Mutating a minibinder against a GapR-like domain

The target is the GapR-like DNA-binding domain-containing protein from Zymomonas mobilis.

Target sequence: MTMINYSEISETVQNCVSRLVALENEKARTDEEISALYRELKHQKFDTKRIRQAVSLHRKGHADREIGALLDTVITDHIRR

Starting binder: DEDEDEDEEDEFRRYIRRLMRAIREARNDIDLLEVLLRIAEAHGEDDFIRRVRRFLRIYREILEQLEELLEEMEAAA

Co-folded model of the target and the binder:
Amino acid sequence: MTMINYSEISETVQNCVSRLVALENEKARTDEEISALYRELKHQKFDTKRIRQAVSLHRKGHADREIGALLDTVITDHIRR
Amino acid sequence: DEDEDEDEEDEFRRYIRRLMRAIREARNDIDLLEVLLRIAEAHGEDDFIRRVRRFLRIYREILEQLEELLEEMEAAA
Repeated sequence: MTMINYSEISETVQNCVSRLVALENEKARTDEEISALYRELKHQKFDTKRIRQAVSLHRKGHADREIGALLDTVITDHIRR
Repeated sequence: DEDEDEDEEDEFRRYIRRLMRAIREARNDIDLLEVLLRIAEAHGEDDFIRRVRRFLRIYREILEQLEELLEEMEAAA
């Protein structure tokens, strides 16, 4: 008689995998909407390259002022169009 | 017996790596949305602001669930 609950451990992992797949599917559906937002910005002539630079600075933990200066350029350039 | 344990451990590690990738991708999307929110608040229309805020909430909820799932999978190991 084995008191090791192999079926319970496997069931726990299988449950986690099912939940992971569900979350991946939910994210995938939302990713398409984010892609649409990005395309709208590009269509409106926002400088998406500078937006990507701002994202990189944000991920690196740079100060809000550095990010803000870059985004101010994005806004200013867009308004002058 | 040993072969079975190794196969399950390899599969488990594969799911852990997949989960960590999903967490990383969700964090990257949140970073993008946070920058987009700053643009929206500075210049955007109310509809654009609402859309960015909605997506940011969705991704933050997804990230929380992914992080909880990682803790559960690590505890199961």

Every structure and outcome here is a computer prediction, not a laboratory measurement.

Q: Do A26Q and L66V together hurt binding, compared with the starting design, our first parent?

A: Yes, predicted binding weakens, so the parent stays. On the binder's second helix, L66 rests against target L23, which the shorter valine hardly reaches. Position 26, on the first helix, only grazes target K27 either way. Binder D31 also trades its salt bridge with target R59 for a hydrogen bond to target H58. Lost hydrophobic packing is a plausible cause, but neither mutation is tested alone.

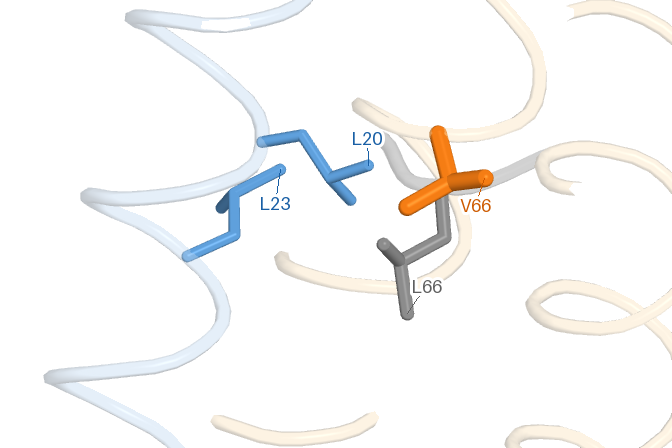
L66V beside target L20 and L23, with the old side chain in gray, the new one in orange and target residues in blue. Here and below, any dashes link polar atoms that lie close in one sampled model; some don't hold up in repeat predictions, and the text doesn't count them.

Q: What is the verdict on F55Y: tighter, looser or the same?

A: About the same in the prediction, and it is not kept. Binder F55, on the second helix, lies against target T30, E33 and L37. Tyrosine keeps the last two contacts and loses T30. This partly polar patch seems to accept either ring.

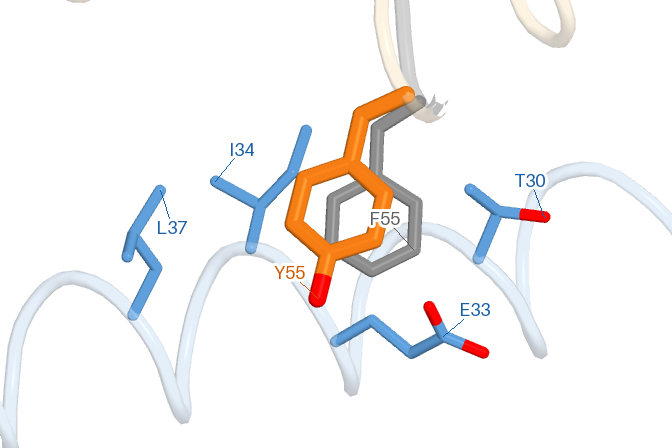
F55Y with target T30, E33, I34 and L37.

Q: Is the variant with E25A and E72S an improvement over the parent?

A: No, it is a predicted step backward and is dropped. Binder E72, late in the second helix, forms a salt bridge with target R19, while the short, neutral serine finds no lasting partner. Position 25 just brushes target K27 before and after, making the lost charge pair the likelier cause.

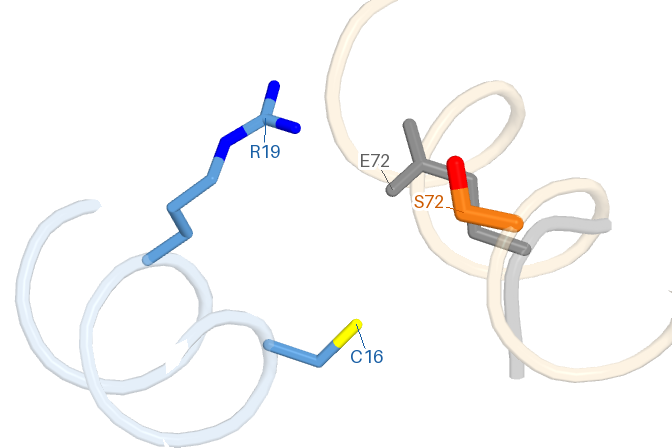
E72S with target C16 and R19.

Q: Does E8Q hurt binding?

A: No, predicted binding is essentially unchanged, and the parent stays. E8, in the binder's acidic opening stretch, has no stable contact with the target. The neutral glutamine only skims target I4, N5 and Y6, apparently too lightly to matter.

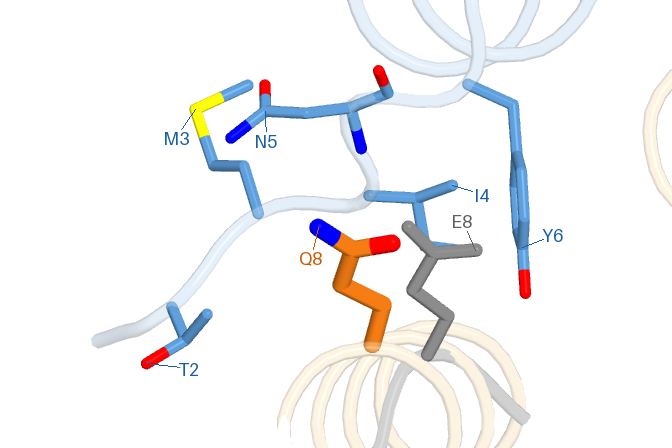
E8Q with target residues T2 through Y6.

Q: Tighter, looser or the same with D31G and M73V?

A: Much looser, by prediction, so both are discarded. Binder D31, on the first helix, sits against target H58 and R59 and pairs with the arginine's charge. Glycine keeps only a faint touch on H58, and its flexibility can also destabilize a helix. Valine at 73 still meets target C16, as methionine does. That points toward D31G, without isolating it.

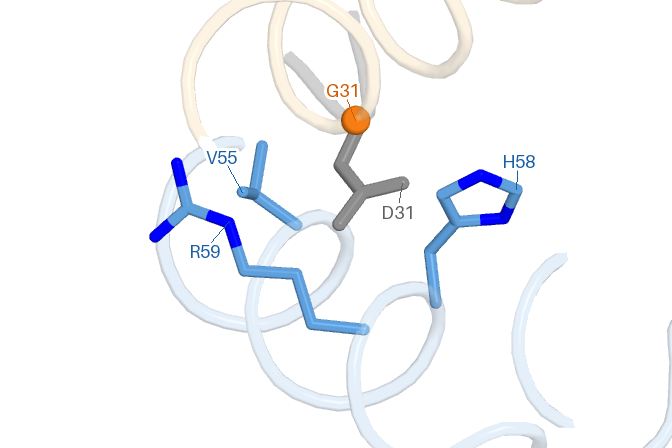
D31G with target V55, H58 and R59.

Q: Does D1N improve on the parent?

A: No, it is predicted to be on par and is left behind. Neither aspartate nor asparagine at the binder's N-terminal tip holds a contact with the target, so removing this charge probably changes little.

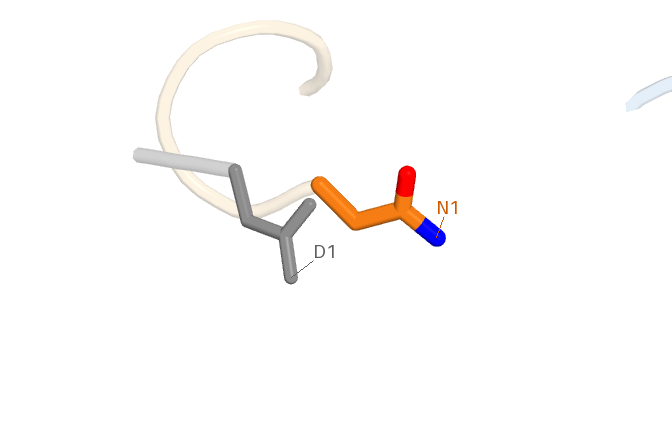
D1N, with no target residue near enough to draw.

Q: Do R54D and E72S hurt binding?

A: Yes, modelled binding falls and the pair is dropped. Position 54, on the binder's second helix, makes no persistent target contact with either charge. E72S again removes the salt bridge to target R19. Two weaker variants now share that loss, which suggests the bridge matters, although each carries a second mutation.

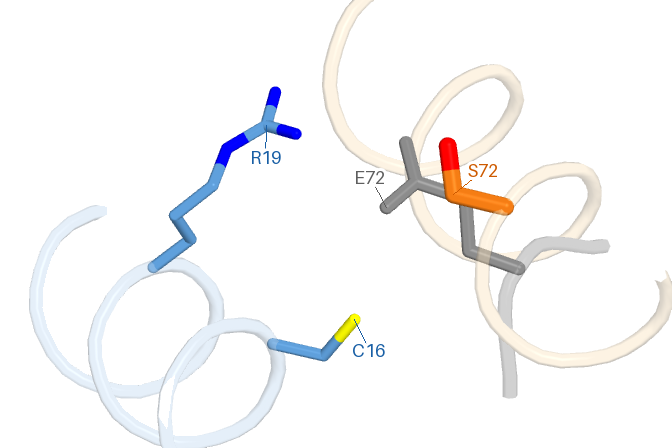
E72S with target C16 and R19.

Q: How does D3N come out: tighter, looser or the same?

A: The same, as computed, so the parent stands. Position 3 begins the binder's first helix and stays clear of the target with either side chain. Single charges in this acidic stretch seem to count for little.

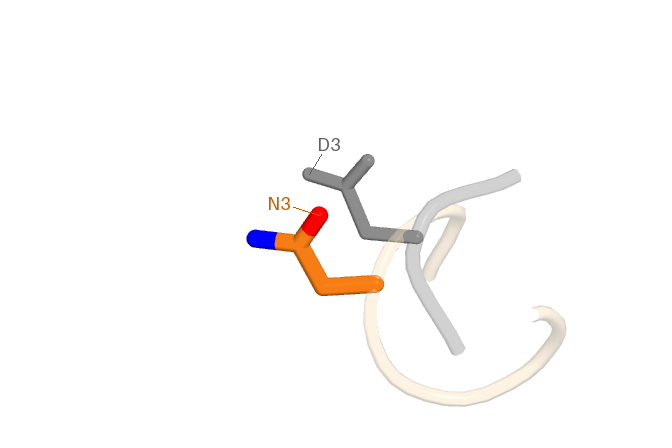
D3N, with no target residue within drawing range.

Q: Is combining E8Q with I39V an improvement?

A: Yes, a predicted improvement, and this becomes the parent. Binder I39, on the first helix, nestles against target I51 and L71. Valine, one carbon smaller, keeps both and adds target F46, perhaps by letting the helix settle into this hydrophobic patch. Q8 now leans on target Y6, and binder I62 picks up target L23. Since E8Q alone makes little difference, I39V probably drives the gain, though the two may cooperate.

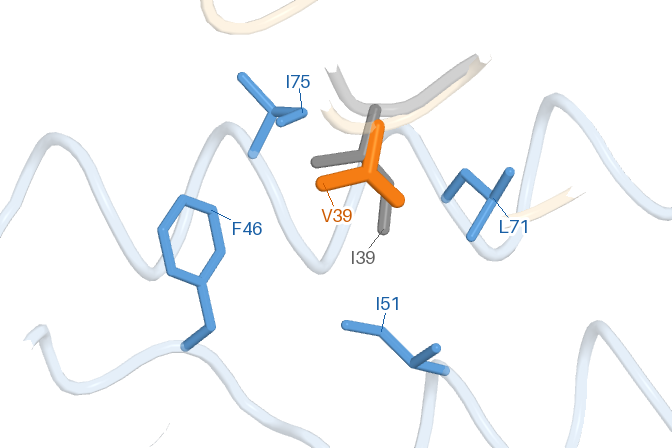
I39V with target F46, I51, L71 and I75.

Q: Does L69H hurt binding?

A: Yes, the predicted loss is large, and leucine stays. On the binder's second helix, L69 fits among target C16, R19 and L20. Histidine keeps the first two and hydrogen-bonds to R19, but loses L20, while binder M73 gains a contact with target T12. A polar ring appears to be a poor substitute for leucine on this largely greasy surface, even with a new hydrogen bond.

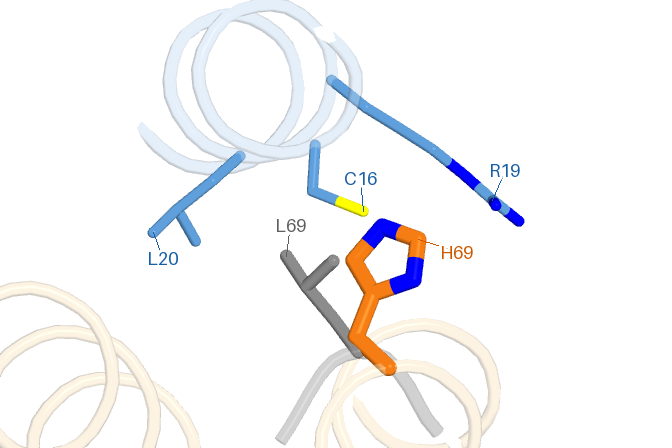
L69H with target C16, R19 and L20.

Q: And the verdict on L32T: tighter, looser or the same?

A: Tighter in the prediction, making this the new parent. Binder L32, on the first helix, touches target Y38 and V55. Threonine preserves both and adds a hydrogen bond to target R59. Nearby contacts shift too: binder D29 gains target I34, and binder L36 and V52 gain target L37. Meanwhile binder F55 loses target T30 and I34, and binder R54 loses a salt bridge it has in the parent, to target E33. Unlike H69, threonine adds a polar bond while keeping its position's packing, which may explain the benefit.

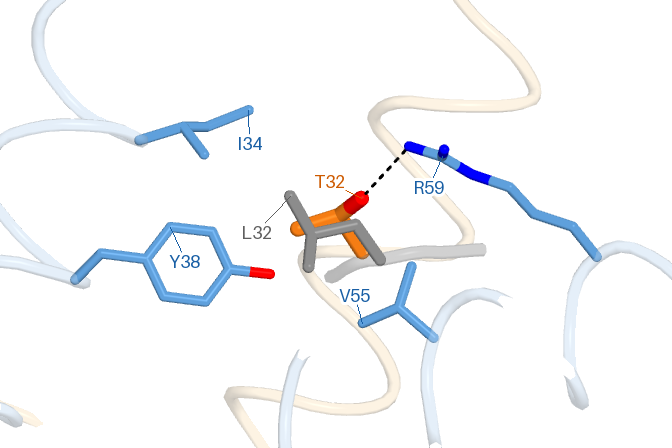
L32T with target I34, Y38, V55 and R59.

Q: Is V35I a step up from the parent?

A: No, the two are level in predicted binding, so valine remains. Binder position 35, on the first helix, is surrounded by target A54, V55, H58 and L71 in both versions. There seems to be room for the extra carbon, but it reaches no new partner.

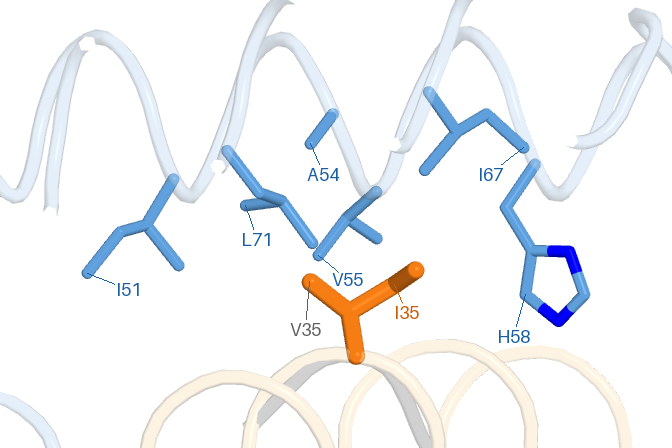
V35I with target I51, A54, V55, H58, I67 and L71.

Q: Does L33F hurt binding?

A: Yes, it is predicted to, and it is set aside. Binder L33, on the first helix, lies against target I34. Phenylalanine keeps that contact and reaches target L37, but binder F55 loses its own hold on L37. Binder H43 also gains a hydrogen bond to target Q44. The bulky ring may displace a useful neighbor, so added contacts need not mean a better fit.

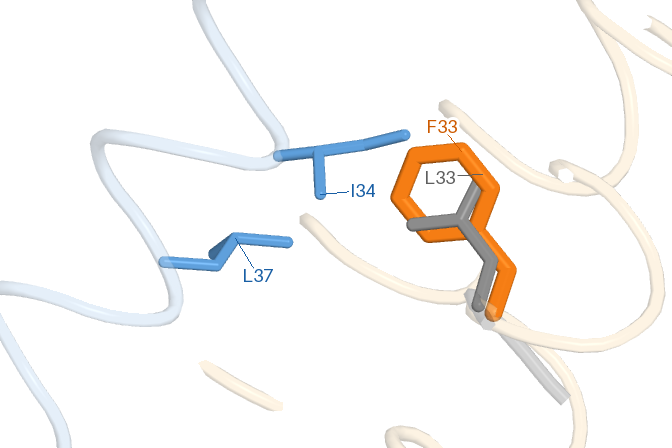
L33F with target I34 and L37.

Q: Tighter, looser or the same for L33K with F48Y?

A: Far looser by prediction, and neither is kept. The variant has no reliable modelled placement, so its contacts cannot be read. In the parent, binder L33 meets target I34, and F48, on the second helix, covers target L37 and L41. Bringing a charge and a hydroxyl to these hydrophobic surfaces could be costly, but their effects cannot be separated.

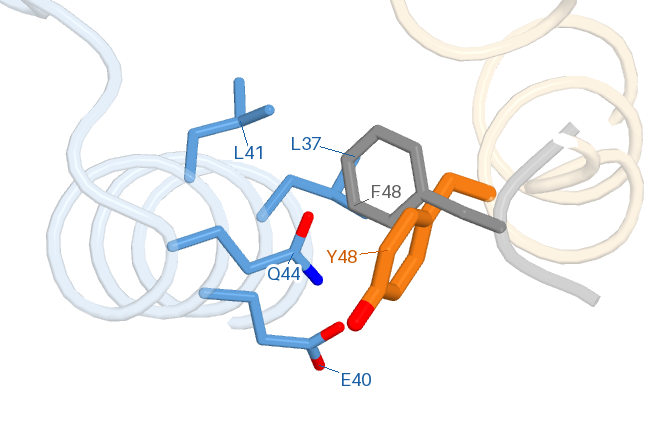
F48Y laid onto the parent's pose, with target L37, E40, L41 and Q44.

Q: Do A42G and V52I improve on the parent?

A: No, predicted binding is on par, and the parent stays. Binder A42, late in the first helix, contacts target I75, which glycine scarcely touches. On the second helix, position 52 meets target L37 as either valine or isoleucine. Both changes may be minor, or they may offset each other.

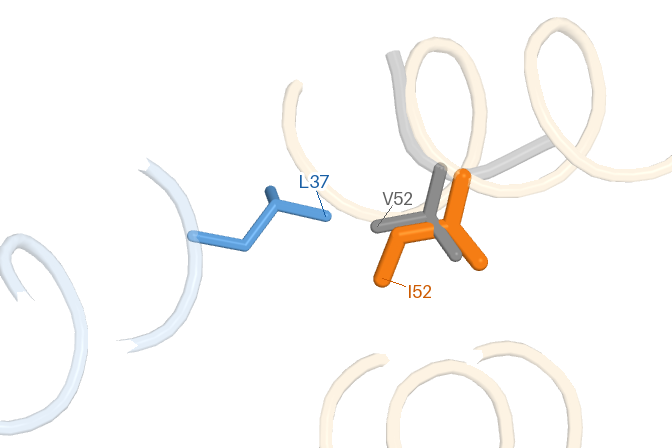
V52I with target L37.

Q: Does Y59M hurt binding?

A: No, it is predicted to help, and it is kept. Binder Y59, on the second helix, presses against target K27, T30 and I34 and hydrogen-bonds to target T30 and D31, including their backbones. Methionine retains only the packing with K27 and T30, while binder E25 now settles against K27. The contacts alone do not explain the gain, though a flexible side chain may fit here with less strain than a rigid ring.

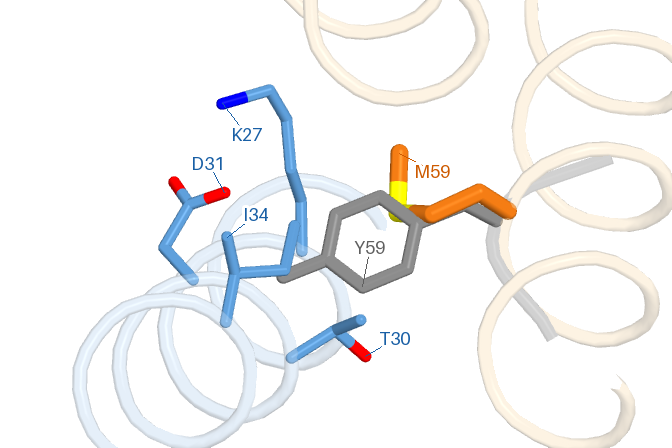
Y59M with target K27, T30, D31 and I34.

The best design overall carries E8Q, L32T, I39V and Y59M. Its modelled interface is confident, and it is predicted to bind far better than the starting design.

Final binder: DEDEDEDQEDEFRRYIRRLMRAIREARNDIDTLEVLLRVAEAHGEDDFIRRVRRFLRIMREILEQLEELLEEMEAAA

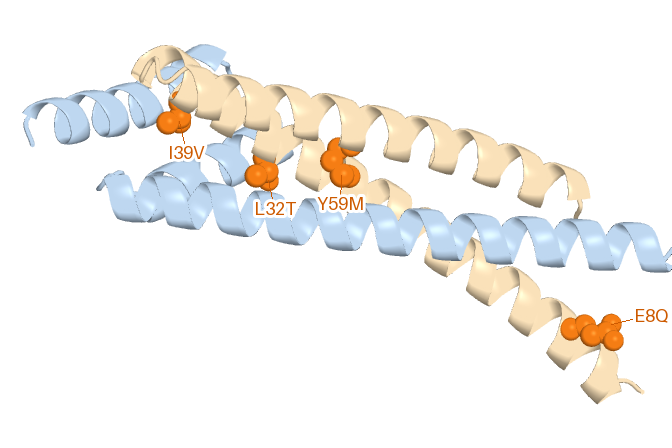
The final complex, with the target pale blue, the binder pale orange and the mutated side chains as orange spheres.

So what does this target want? The predictions favor well-fitted hydrophobic side chains along both binder helices. On the first, that means leucine at 33 against target I34, valine or isoleucine at 35 beside target A54, V55, H58 and L71, and probably valine at 39 against target F46, I51 and L71. On the second, they favor leucine at 69 against target C16 and L20, an aromatic ring at 55 by target L37, and methionine over tyrosine at 59. Binder F48 and L66 look worth keeping, though they were changed only in pairs.

Polar groups are favored where they complement that packing. Binder T32 hydrogen-bonds to target R59, with binder D31 alongside, and binder E72 pairs with target R19. Binder R18, E25 and R51 also form modelled salt bridges, with target E24, K27 and E40 respectively.

The predictions argue against histidine at 69 and extra bulk at 33 and, less directly, against glycine at 31, serine at 72 and more polar residues at 33 and 48. Neutralizing single charges near the binder's N-terminus does little on its own.